The target was Lincosamide nucleotidyltransferase A/C/D/E.

Target sequence: MTGDEVVRLLATLADDGIRVWVAGGWAVDALVGRTTRPHGDLDVAVDAAQLPQSLDLLRRAGFAVTVDWSPARLELRHADGRCLDVHPVEFAADGGGVQRGHEGPDFDYAPDGFTSGTIAGASVPCLSARQQLAFRRGYPPRPVDEHDVALLRPLAASAG

Starting minibinder: MSLEEAAAKLLEKYGAVLESVSEVDDPNKYLRPHLRYEGPARVYRFSVEGKGVLLLVEFEDGEIQILNPKAFPEEVFEEIERELFRLYREARR

All structures here, and every gain, loss or lack of effect, were computed rather than measured.

Step 1 was H34S, which the calculation disfavored. From a binder loop, H34 had rested against the target's G24, F135, R136 and Y139 and hydrogen-bonded to Y139. Serine still touched R136 and bonded to the backbone of F135, but gave up the rest, while binder R32 lost its F135 hydrogen bond and its Y139 packing. Serine was probably too small to replace a ring that both filled space and made a polar contact. The starting design remained the baseline.

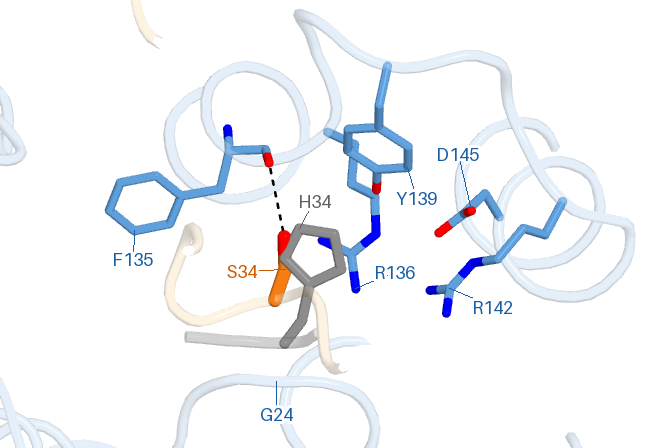
H34S near target G24, F135, R136 and Y139, with the old side chain in gray, the new one in orange and target residues in blue. In every panel, a dashed line is a polar contact in that particular model; the discussion ignores those that don't recur across predictions.

Step 2, E63D, was predicted to be tolerated, with no real change. On the binder's fourth strand, E63 had only grazed target P140, whereas the shorter aspartate formed a salt bridge with target R142. Surface ion pairs often barely repay the cost of shedding water, which may have applied here. The edit was not kept.

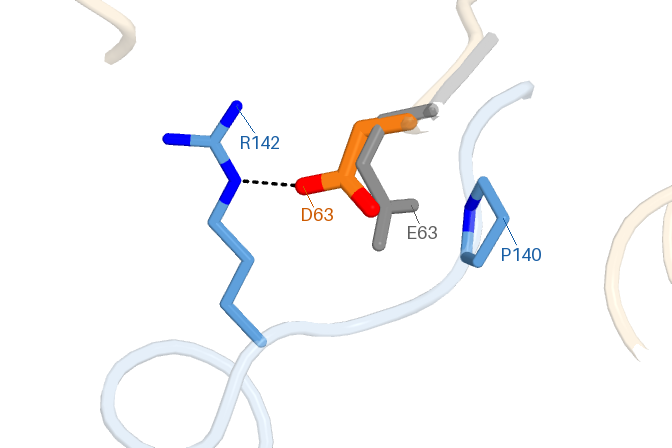
E63D beside target P140 and R142.

In step 3, E74Q was predicted to bind more weakly. E74, on the binder's second helix, had formed a salt bridge with target R137, and glutamine made only glancing contact with that arginine. Since the side chains are nearly the same size, the missing charge was the likely cause.

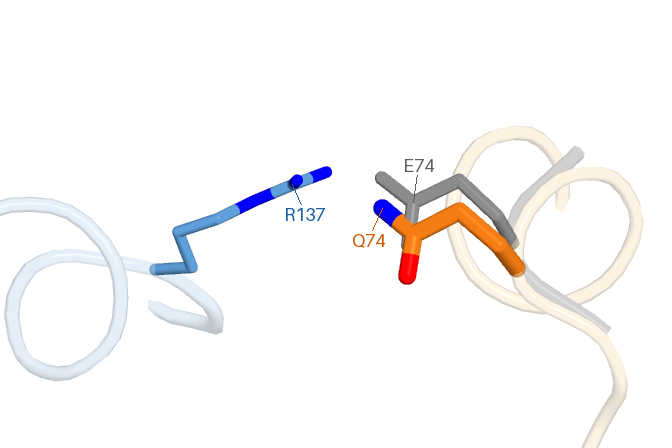
E74Q with target R137.

Step 4 combined R32P and Q65A and was predicted to be advantageous. In the binder loop, proline kept the arginine's packing against target F107 and F135, while giving up contact with Y139 and hydrogen bonds to the backbones of F135 and R137. On the fourth strand, Q65 had leaned on target Y139, and alanine only brushed G138 and Y139.

These losses did not explain a gain. Proline may have stiffened the loop in a suitable shape, or the smaller residues may have relieved crowding, but neither edit was tested alone. Both entered the baseline.

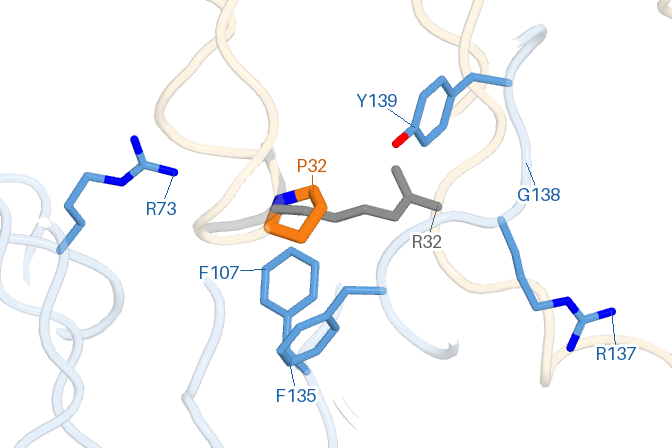
R32P among target F107, F135, R137 and Y139.

The calculation disfavored L35I in step 5. Either side chain lay against target Y139 from the binder loop, but the surroundings shifted. Binder L31, P32 and A65 gained contact with Y139, while H34 lost its hydrogen bond to it and E74 lost its salt bridge with target R137. Isoleucine branches closer to the backbone than leucine, which may have nudged the loop out of position.

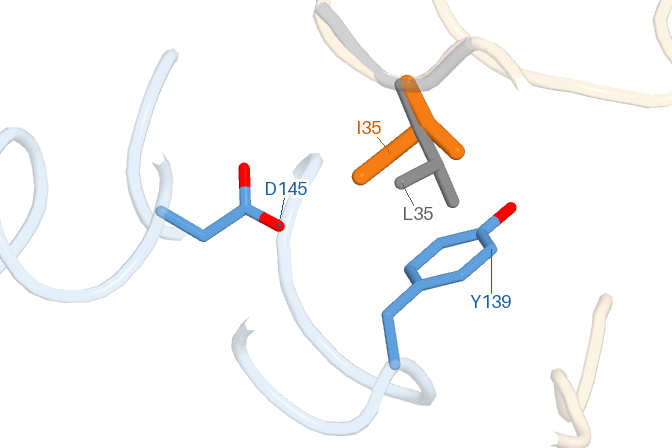
L35I near target Y139 and D145.

With F85M in step 6, the design was predicted to bind much more weakly. F85, on the binder's second helix, had covered target G138, Y139 and P140. Methionine retained Y139 and P140 but lost G138. A flat ring can lie along the backbone that a glycine leaves exposed, and a narrow, flexible side chain probably covered that surface less well.

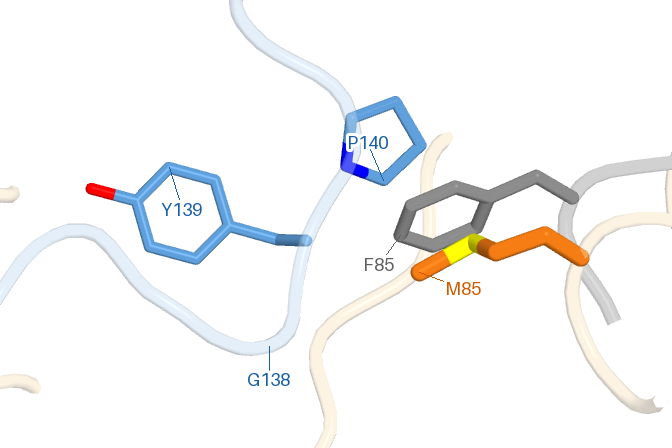
F85M against target G138, Y139 and P140.

Step 7 paired P33G with Y88L and was predicted to be severely damaging. Binder P33 had sat against target H87 and F135, where glycine kept only a faint touch on H87. On the second helix, Y88 had just reached target P140, and leucine made no lasting contact. Binder P32 also shifted from target F135 to Y139, and H34 lost its bond to Y139. Removing a rigid proline plausibly loosened the loop, although Y88L may have contributed.

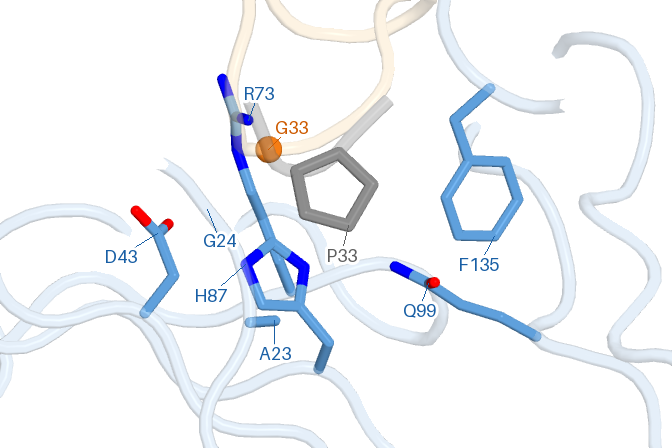
P33G near target D43, R73, H87 and F135.

D26I and P33K, made together in step 8, were strongly disfavored by the calculation. In the binder loop, I26 lost the contact D26 had made with target W69. K33 formed salt bridges with target D41 and D85 but abandoned the proline's seat on H87 and F135. Again binder P32 came off F135 and H34 lost its Y139 hydrogen bond. The new ion pairs apparently could not make up for the disturbed loop, though the blame could not be divided between the edits.

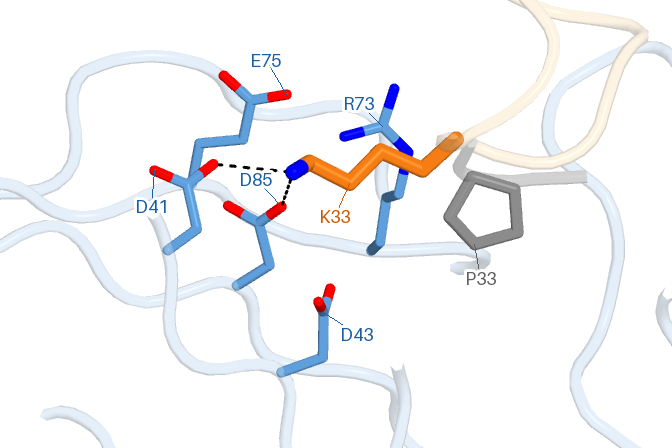
P33K near target D41, R73 and D85, with the old binder superimposed on the new pose.

Step 9 introduced F77Y and F85Y on the second helix, and predicted binding became much weaker. Binder Y77 still lay against target R137 and G138. Y85, however, only skimmed target P140, where phenylalanine had spanned G138 through P140, and binder H34 lost its bond to Y139. A hydroxyl needs both room and a polar partner. The contacts suggested that position 85 accommodated it poorly, but neither edit was isolated.

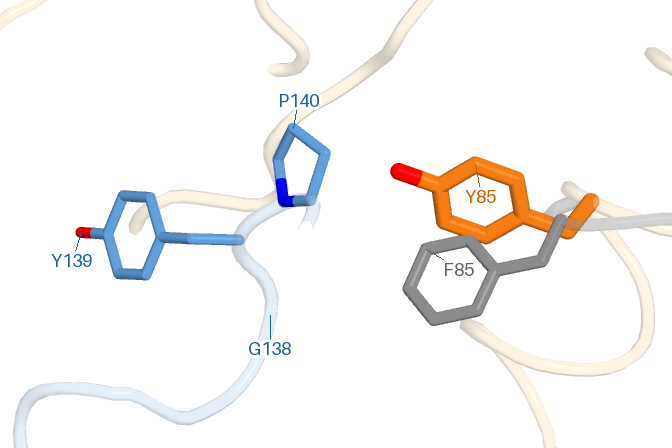
F85Y with target G138, Y139 and P140.

For step 10, L35M was predicted to be tolerated, leaving the design about level with the baseline. Methionine kept the contact with target Y139, binder A65 gained one there too, and binder E81 formed a salt bridge with target R137. Unlike isoleucine, methionine preserved the H34 hydrogen bond, perhaps because it resembles leucine in having no branch next to the backbone. Leucine stayed.

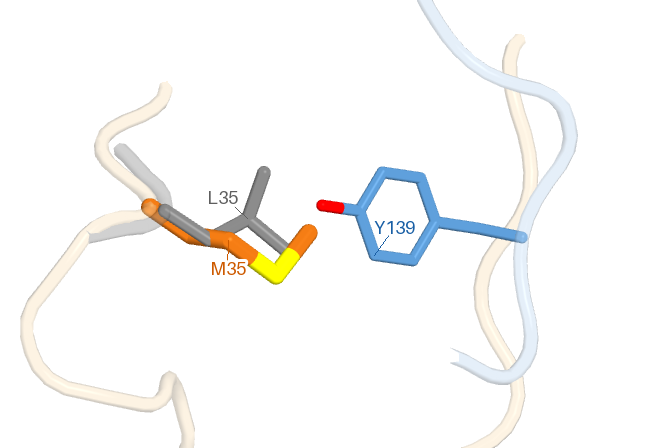
L35M beside target Y139.

Step 11, E63Q, was favored by the calculation. Where glutamate had scarcely reached target P140, glutamine hydrogen-bonded to its backbone. Binder A65 also settled against target Y139, binder E81 paired with R137, and binder F85 reached P141. An amide can donate a hydrogen bond to a backbone carbonyl, which a charged glutamate or aspartate cannot, and that may be why this edit helped when E63D did not. Q63 joined P32 and A65 in the baseline.

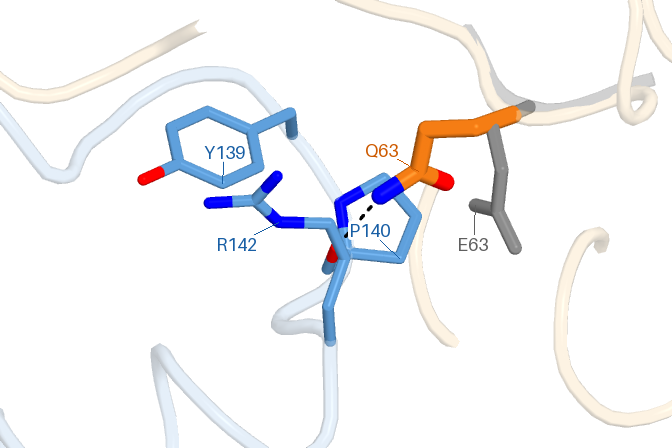
E63Q near target Y139, P140 and R142.

In step 12, N28D with L35A was predicted to be highly damaging. Binder D28 stayed against target W69 and added a salt bridge and a backbone hydrogen bond to R73. A35 still touched target Y139, but binder H34 lost its G24 packing and Y139 bond, and Q63 lost its bond to P140. Alanine may have been too small to brace the loop as leucine or methionine did, although a cost from N28D could not be excluded.

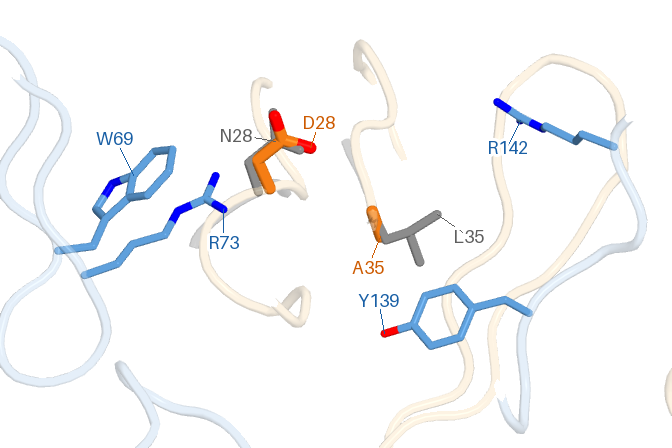
N28D and L35A with target W69, R73, Y139 and R142.

Step 13 applied H34S to the updated baseline, and the calculation strongly disfavored it. Serine barely reached target G24, Q132 and R136, losing the histidine's close packing and its bond to Y139. The changes spread beyond the loop, as binder Q63 lost its hydrogen bond to target P140 and binder E81 its salt bridge with R137. Undoing those recently gained contacts may explain why the penalty exceeded that in step 1.

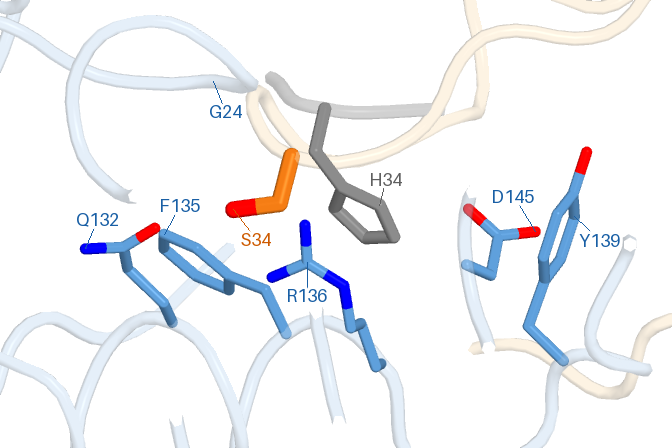
H34S among target G24, Q132, R136 and Y139.

E81D, in step 14, was predicted to bind far more weakly. From the binder's second helix, aspartate kept the hydrogen bond to the backbone of target G138 and still touched R137, but no longer formed a salt bridge with it. Binder F85 came away from target Y139 and P140, and Q63 lost its P140 bond. The charge was unchanged, so glutamate's extra reach probably let it serve both partners without displacing the helix.

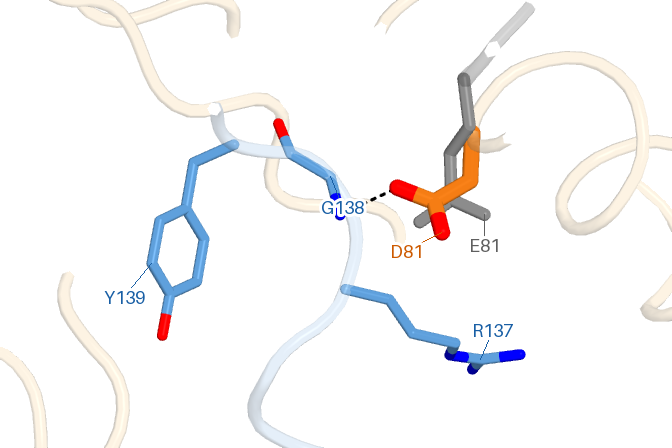
E81D beside target R137, G138 and Y139.

Step 15 returned to L35I, which was predicted to be very damaging. Isoleucine again touched target Y139, and binder H34 again lost its hydrogen bond there. Binder Q63 and E81 also lost their polar links to target P140 and R137, respectively, and a new salt bridge from binder K29 to target E103 did not compensate. This supported the inference that shape at position 35 mattered beyond simple hydrophobicity.

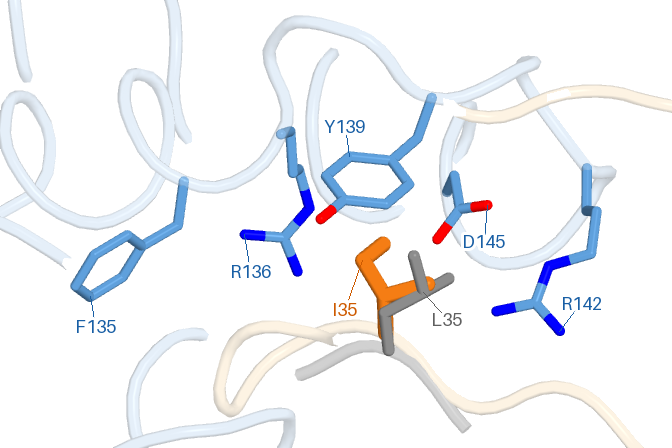
L35I near target F135, R136, Y139 and R142.

G52K and L56I made up step 16 and were disfavored by the calculation. Both sites lay on the binder's third strand, with no persistent target contact before or after. Even so, binder Q63 lost its bond to target P140, A65 its packing against Y139, and E81 its salt bridge with R137. An indirect effect through the binder's fold was possible, but local contacts offered no explanation.

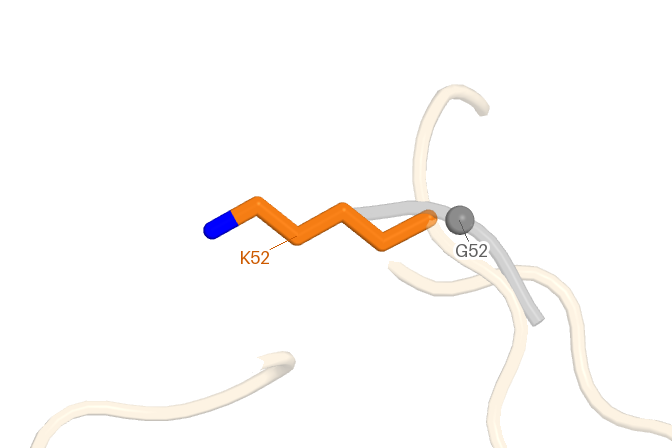
G52K, with no target residue near enough to be drawn.

Step 17 joined H34S with Y37F, giving a design predicted to bind much more weakly. In the binder loop, Y37 had only grazed target R142, while phenylalanine pressed against Y139, P140 and R142. Of the histidine's partners, S34 retained only target G24, and binder Q63 and E81 again lost their polar links to P140 and R137. Given its earlier results alone, H34S was the likely cause, and the added packing did not rescue it.

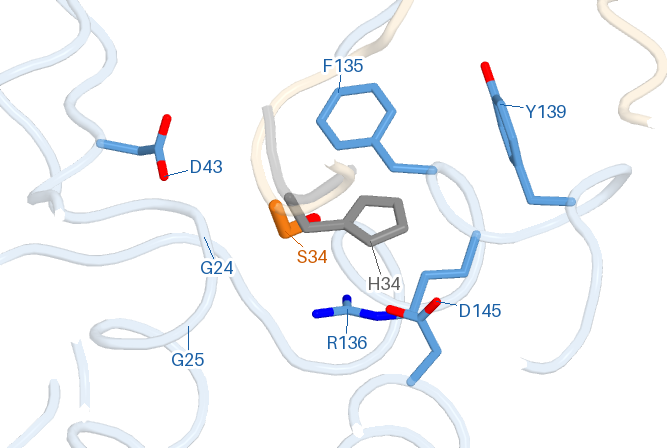
H34S with target G24, F135, R136 and Y139.

In step 18, E19K with Y37F was predicted to be tolerated, with essentially no change. Position 19, on the binder's first strand, made no lasting target contact with either charge. F37 rested against target R142, while binder Y30 gained contact with target G104 and A65 lost its contact with Y139. This was consistent with H34S having driven the previous loss. Neither edit was kept.

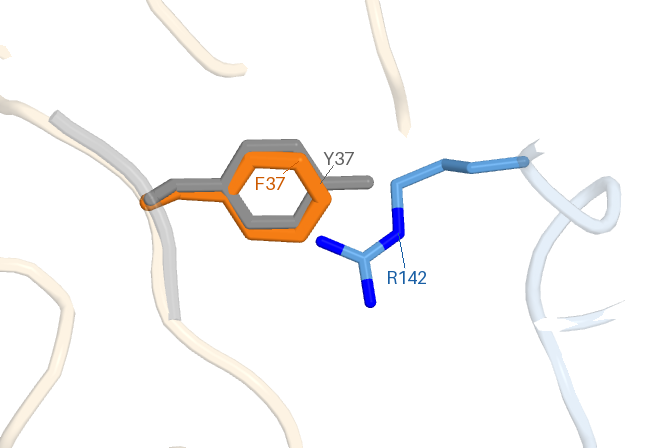
Y37F beside target R142.

The best design overall was the baseline from step 11, carrying R32P, E63Q and Q65A. It was predicted to bind much more tightly than the start, and its interface was modelled with confidence.

Final sequence: MSLEEAAAKLLEKYGAVLESVSEVDDPNKYLPPHLRYEGPARVYRFSVEGKGVLLLVEFEDGQIAILNPKAFPEEVFEEIERELFRLYREARR

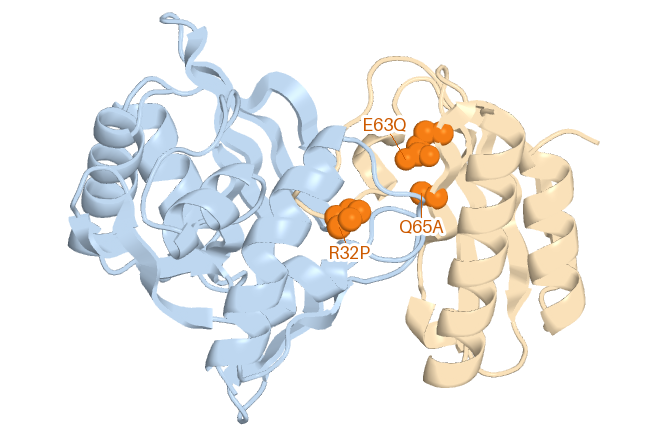
The final complex, with the target in pale blue, the binder in pale orange and the side chains changed by R32P, E63Q and Q65A as orange spheres.

For this target, the predictions favored a close fit around its F135 to P141 segment. In the binder loop, that meant prolines at 32 and 33 against target F107, H87 and F135, histidine at 34 bonding to target Y139, and leucine or methionine at 35. On the binder's fourth strand, they favored a hydrogen-bond donor at 63 for the backbone of target P140, with I66 pairing backbone to backbone with target G138. A small residue at 65 was favored together with P32. On the second helix, the preferred set was a negative charge at 74 and a full-length glutamate at 81 for target R137, with phenylalanines at 77 and 85 covering target R137 through P141.

The calculations argued against serine at binder position 34, isoleucine at 35, neutralizing 74, shortening 81 and replacing F85. Paired edits also cautioned against replacing P33 or shrinking L35. A new salt bridge was no guarantee of tighter predicted binding, and every variant that lost the hydrogen bond between binder H34 and target Y139 was disfavored.